Side chains at the interface of a minibinder and an IraD/Gp25-like protein

The surface this binder covers on a bacterial IraD/Gp25-like domain-containing protein is made largely of strands and an adjoining loop, with hydrophobic side chains lying beside exposed backbone. Another hydrophobic patch comes from near the target's N-terminus. The binder is a helical miniprotein of 78 residues.

The target sequence: MTVHTWLGRGLRFPVRPDSSGAIGALSGLELVRQSIEAILDTEPGERVMLPAFGCGLRRYLMAPNTVTTRAALREAVTLALGQWEPRISVTNVAVTPGEDPSLVWIEIAYVLLADLRPDNLVYPFYLR

The starting binder: SDLLFQQFLKAGFNRMSAEEVQEFLDFRQKYKKGEATEKEIKKYRKVWRKVAKDEFPELSEEDVDDLVSDLLEYLRNL

All structures and binding outcomes here are computational estimates, and none has been measured. Each trial edits the running best, initially the starting binder, and is compared with it.

What happens with L3→V, L4→V and K10→E in helix 1, plus L59→F in a loop? Computed binding goes down sharply, and the variant has no reliable bound pose. Binder L4 had rested on target W6, L7 and F13, while K10 hydrogen-bonded to the backbone of target G82 and I88. Glutamate cannot donate those bonds, a plausible cause, though the edits are not separated.

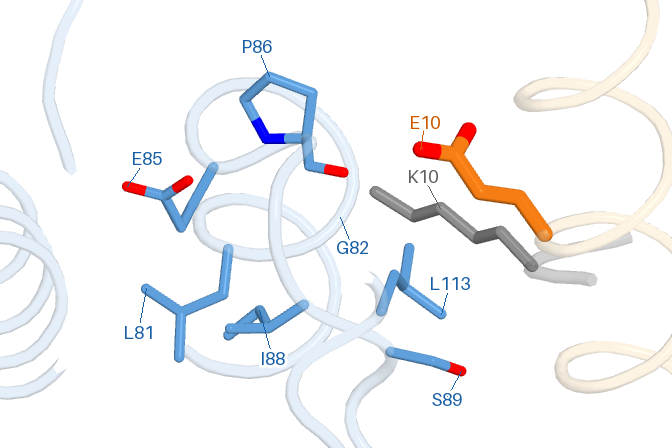
K10→E laid onto the earlier pose, with the old side chain gray, the new one orange and target residues, including G82, I88 and L113, blue. In every panel, a dashed line is a polar contact in that particular model; the text goes by what most predictions agree on, which may be fewer bonds.

How does the binder fare with L3→E and Q6→R in helix 1, R28→H in helix 2 and L78→Q at the C-terminus? It is predicted to bind more weakly, and its placement becomes uncertain. Binder Q6, R28 and L78 had together covered the target stretch from L113 to L116. A polar glutamine may replace leucine poorly there, but any of the edits could contribute.

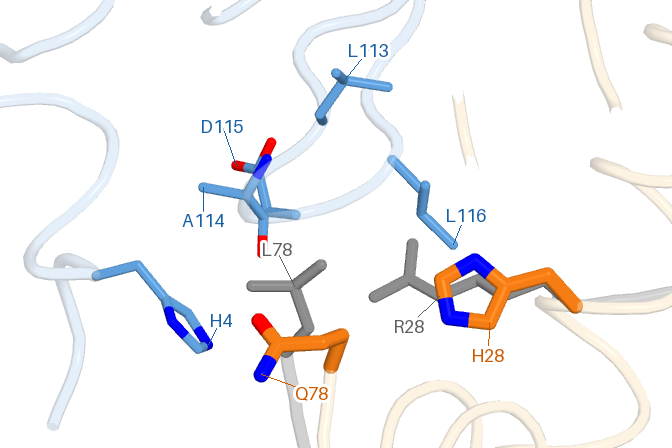
L78→Q and R28→H beside target L113, A114, D115 and L116.

What about V21→L in helix 2 with L67→I in helix 4? The predicted effect is strongly negative, with no dependable pose. Binder V21 had sat against target T91, whereas L67 had no lasting contact. The longer leucine may crowd that threonine, or the branched isoleucine may disturb helix 4.

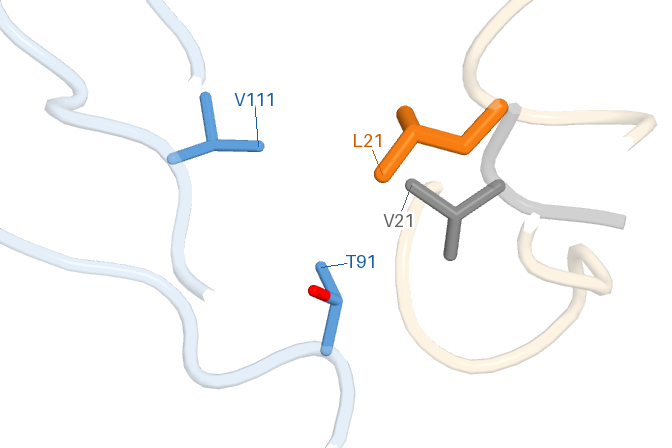
V21→L near target T91 and V111.

What does L78→F do alone at the binder's tail? Computed binding falls steeply. The leucine had nestled against target A114, D115 and L116, and the phenylalanine variant cannot be placed with confidence. Both side chains are hydrophobic, so size and shape seem to matter here.

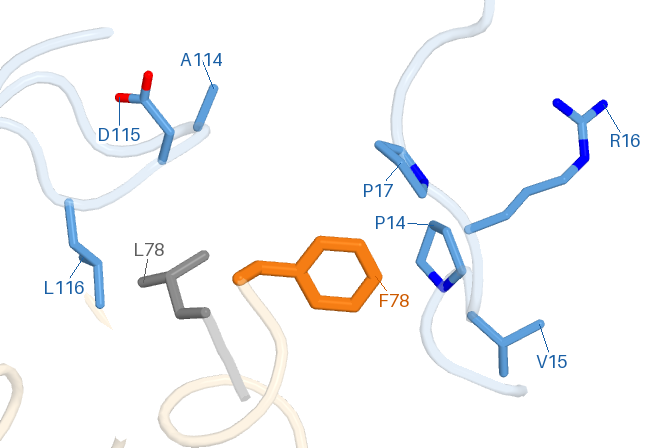
L78→F with target R16, A114, D115 and L116.

How about Q7→D in helix 1? Computed binding goes up, and this variant replaces the start as the running best. The glutamine had no consistent partner, while the negatively charged aspartate forms a salt bridge with target R16. The whole pose also shifts, so the gain need not come from that charge pair.

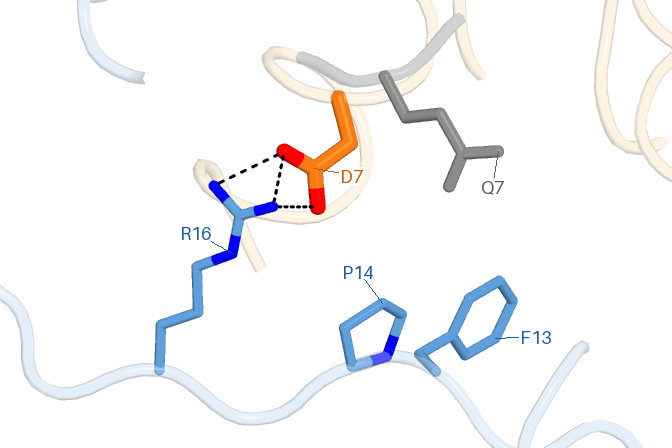
Q7→D near target F13, P14 and R16.

What follows from Q6→V, one position earlier? The binder is predicted to bind far more weakly and loses its well-defined pose. Its Q6 had lain against target L113. Valine is more hydrophobic, but it is also shorter and less comfortable in a helix, and either drawback could explain the result.

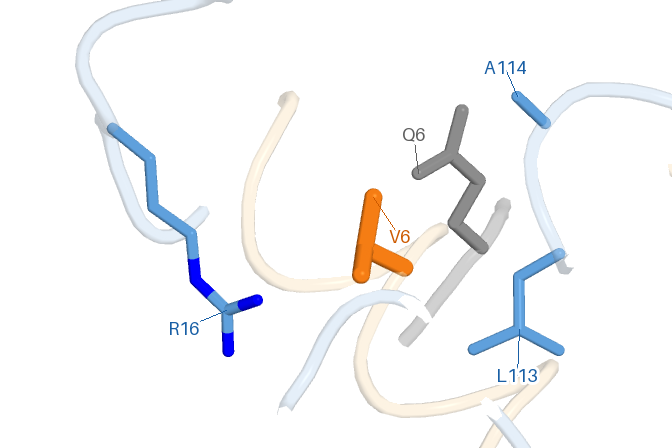
Q6→V laid onto the earlier pose, near target R16, L113 and A114.

What comes of pairing D7→E in helix 1 with L67→Y in helix 4? The predicted effect is positive, and both edits are carried forward. In the previous running best, D7 paired with target R16 and L67 had come to touch target W6. Neither replacement holds a steady contact in this model, so the contacts do not explain the gain.

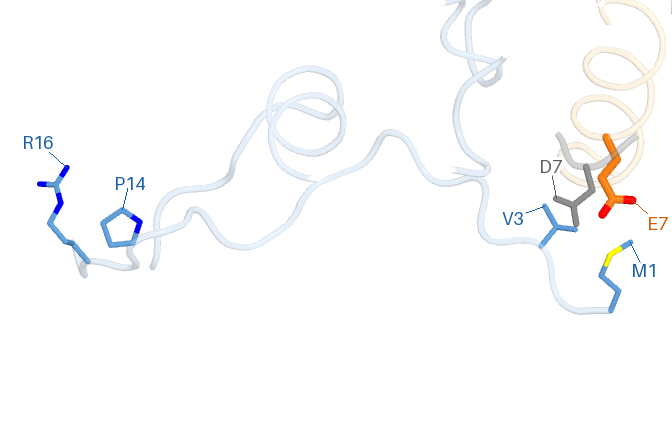
D7→E with target M1, V3, P14 and R16.

And if Y67→L alone restores the leucine in helix 4? Computed binding goes down a long way, with no trustworthy pose, so tyrosine stays. Binder Y67 had no persistent contact with the target. Its value in this sequence may be indirect, perhaps in how the binder's helices sit together.

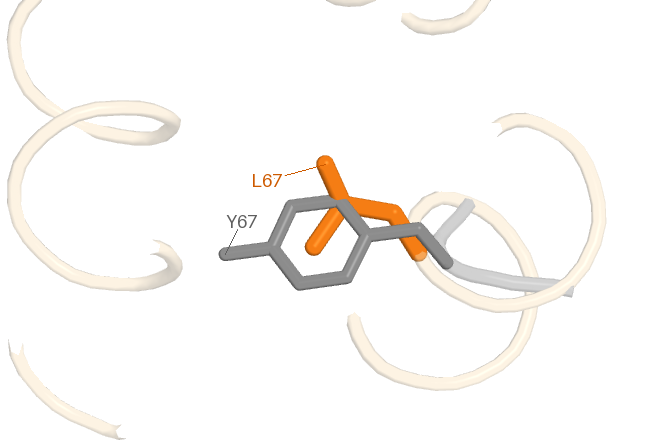
Y67→L laid onto the earlier pose, with no target residue close enough to draw.

What if Y67→L comes with L4→F, L9→I and R15→K in helix 1? This variant is predicted to bind more tightly and becomes the running best. Binder L4 had lost steady contact by this point, but F4 lies among target V3, W6, L7, L11 and F13, a hydrophobic cluster well suited to an aromatic ring. Binder I9 keeps the contact with target L116, and K15, like the arginine before it, has no regular partner.

Elsewhere, binder L67 and D66 now meet target W6, and binder F8 and E55 meet target F13, while some packing on target L113, A114 and L116 is lost. The new phenylalanine is a tempting explanation, but this trial does not isolate it.

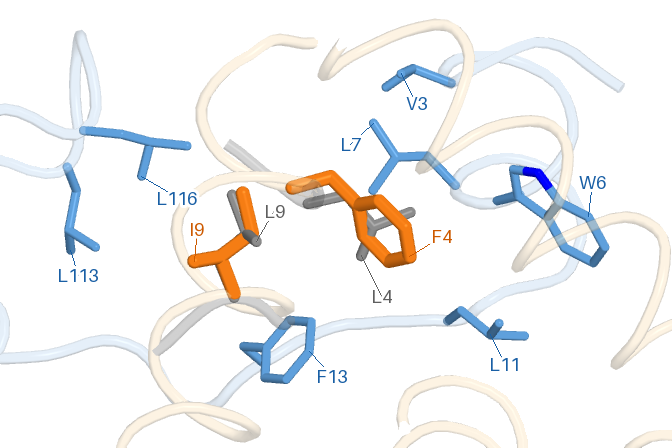
L4→F and L9→I, with the old binder laid onto the new pose, near target W6, L7, L11, F13 and L116.

What is the effect of L59→Y in the loop and D66→W in helix 4? Computed binding drops heavily. Binder L59 had packed against target L11, and D66 against target W6. The tyrosine only grazes that tryptophan, and the new W66 finds no stable partner. Binder F8 and E55 also leave target F13, and a salt bridge that E7 makes with target R16 in the running best disappears. The bulky rings may dislodge this whole side of the interface.

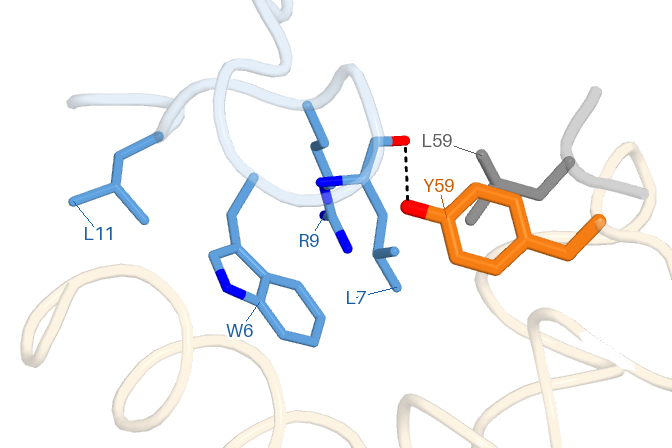
L59→Y near target W6, L7, R9 and L11.

How does K10→L in helix 1 turn out? The predicted effect is negative. Leucine still touches target L113 and adds target S89, but the lysine's hydrogen bond to the backbone of target I88 is gone. Extra hydrophobic contact apparently does not make up for it, which also fits the earlier result with glutamate.

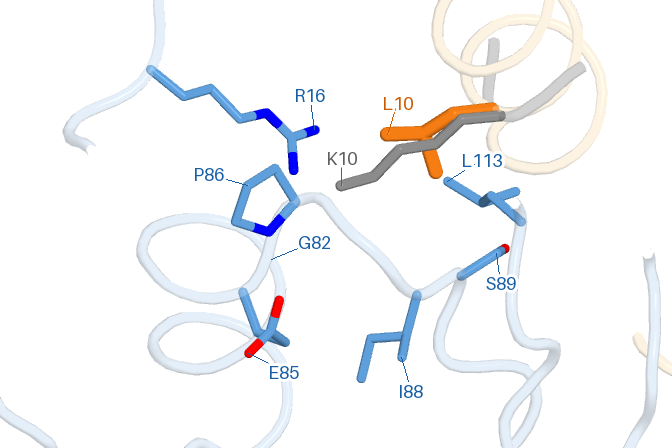
K10→L beside target G82, I88, S89 and L113.

What happens with L75→P, late in helix 4? The variant is predicted to bind much more weakly and has no settled pose. Binder L75 only brushed target L116, so there was little direct contact to lose. Proline lacks the backbone hydrogen a helix needs, and probably distorts the segment leading to binder L78.

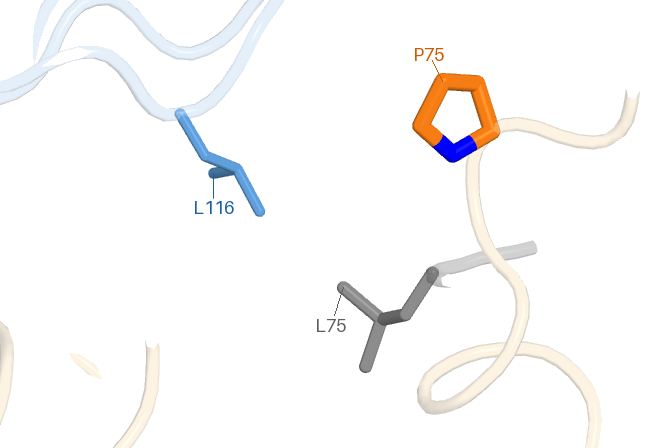
L75→P laid onto the earlier pose, near target L116.

What does Q6→K do in helix 1? Computed binding goes down sharply. Lysine lies against target L113 just as glutamine did, and binder R28 even regains target L116, so the contacts offer no clear reason. A positive charge may be unwelcome here, which would agree with the earlier variant that included arginine.

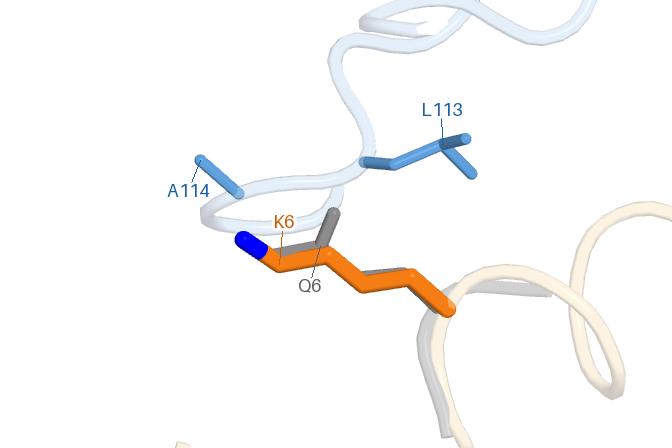
Q6→K next to target L113 and A114.

How do F4→Y and I9→V in helix 1 combine with E58→Q in the loop and D66→Y in helix 4? Together they lower computed binding. Binder Y4 keeps target L11 and F13 but loses V3, W6 and L7, perhaps because its hydroxyl suits that cluster poorly. The shorter V9 only skims target L113 and L116, Y66 gives up target W6, and position 58 stays at the fringe of target L11. Looser packing is a reasonable reading, with no single edit to blame.

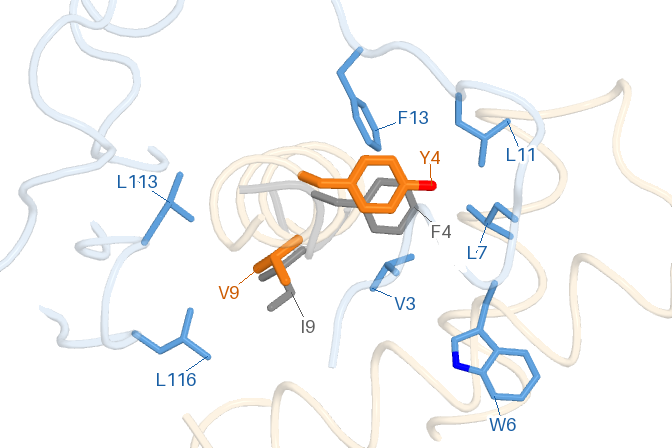
F4→Y and I9→V with target W6, L11, F13, L113 and L116.

What about R28→A in helix 2 together with L67→A in helix 4? The predicted effect is large and negative. Binder R28 had lightly touched target D115, and L67 had leaned on target W6, while neither alanine keeps a contact. Binder E7 and F8 also come away from target F13, and E7 from target R16. Trimming these side chains may remove support for the wider interface.

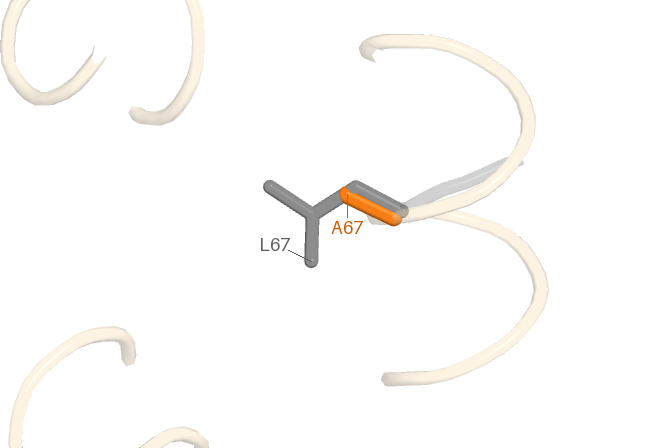
L67→A, with the old binder laid onto the new pose and no target residue near enough to draw.

Where does D63→Q in helix 4 lead? Computed binding is essentially unchanged, and the running best keeps its aspartate. The edit trades a salt bridge with target R9 for packing on target W6. Binder D66 and D70 gain hydrogen bonds to target W6 and H4 respectively, while binder F4 and L67 lose that tryptophan. The gains and losses appear to cancel.

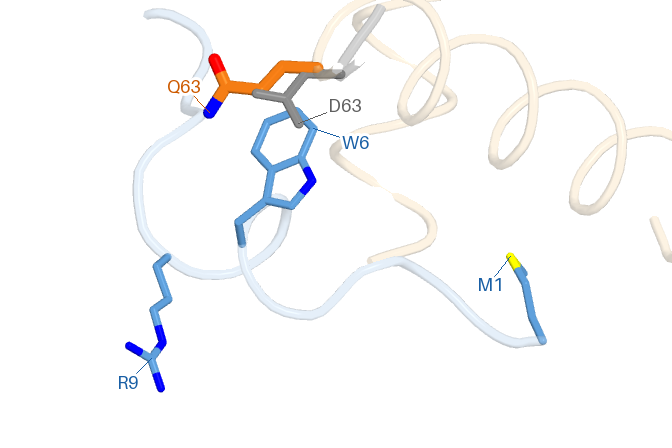
D63→Q near target M1, W6 and R9.

What results from F4→L in helix 1 and L25→Y in helix 2? The binder is predicted to bind far more weakly, and no convincing pose emerges. The first edit removes the ring that spanned the target's N-terminal cluster. The second puts a larger side chain where leucine just reached target V111, L116 and P118. Lost packing, crowding or both could be responsible.

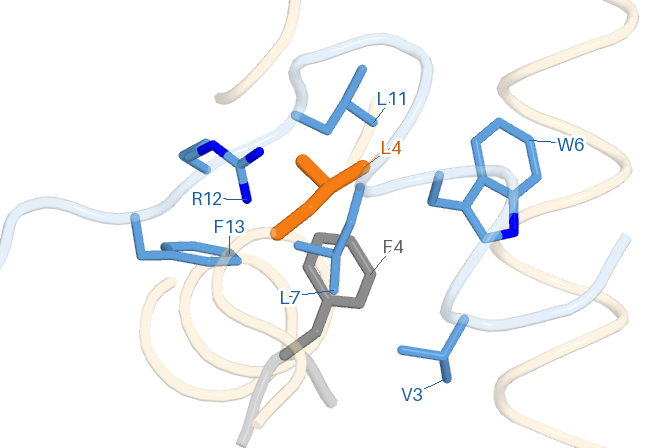
F4→L laid onto the earlier pose, among target V3, W6, L7, L11 and F13.

What does E7→D do in helix 1? Computed binding goes up, making this the running best. Glutamate had touched target F13 and paired with target R16, whereas the shorter aspartate holds neither. Binder R28 returns to target L116, while binder D66 and D70 lose target W6 and M1. These contacts do not account for the gain, but they suggest the salt bridge is dispensable.

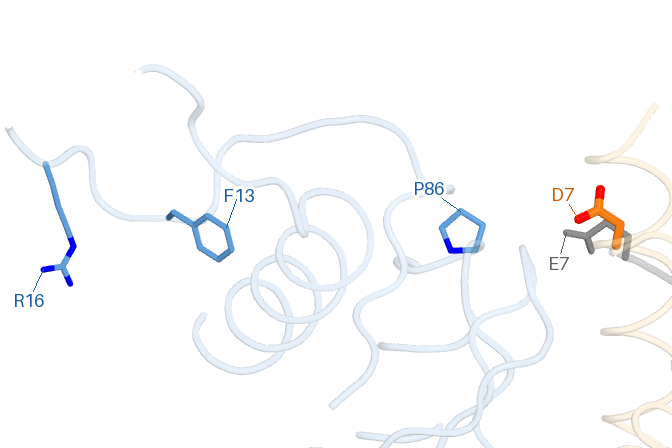
E7→D with target F13, R16 and P86.

That variant is the best of the series. It differs from the start by L4→F, Q7→D, L9→I and R15→K, is predicted to bind far more tightly, and has a confidently modelled interface.

Its sequence: SDLFFQDFIKAGFNKMSAEEVQEFLDFRQKYKKGEATEKEIKKYRKVWRKVAKDEFPELSEEDVDDLVSDLLEYLRNL

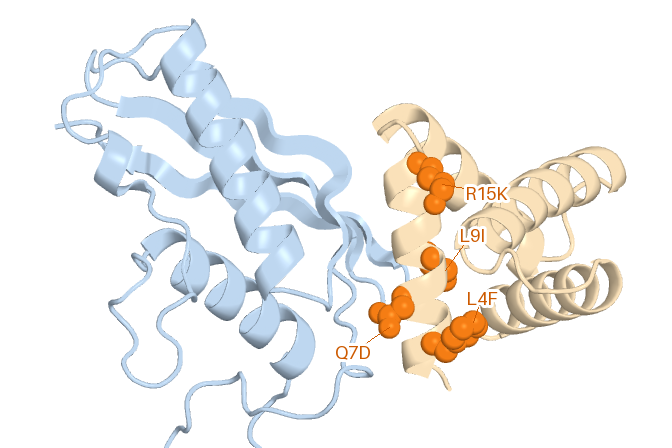
The whole final complex, with the target pale blue, the binder pale orange and the side chains that differ from the start as orange spheres.

The predictions favor a binder that covers the target's strands and adjoining loop with closely fitted side chains. In helix 1, Q6 lies on target L113 and A114, I9 on target L116, and F13 on target S89, V111 and L116, while K10 hydrogen-bonds to the backbone of target I88. In helix 2, V21, L25 and R28 meet target T91, P118 and L116 respectively, and the terminal L78 covers target A114 through L116.

The preferred chemistry is a neutral glutamine at binder position 6, a long hydrogen-bond donor at 10 and leucine at 78. Aspartate is favored at 7, even without a steady salt bridge. Combined edits give weaker support to aliphatic side chains at 9, 21 and 25, arginine at 28 and phenylalanine at 4, although that ring is not among the final model's confident contacts. The choice at 67 depends on the rest of the sequence. The predictions argue against valine or positive charge at 6, proline at 75, an aromatic ring at 78, and bulky rings placed together at 59 and 66.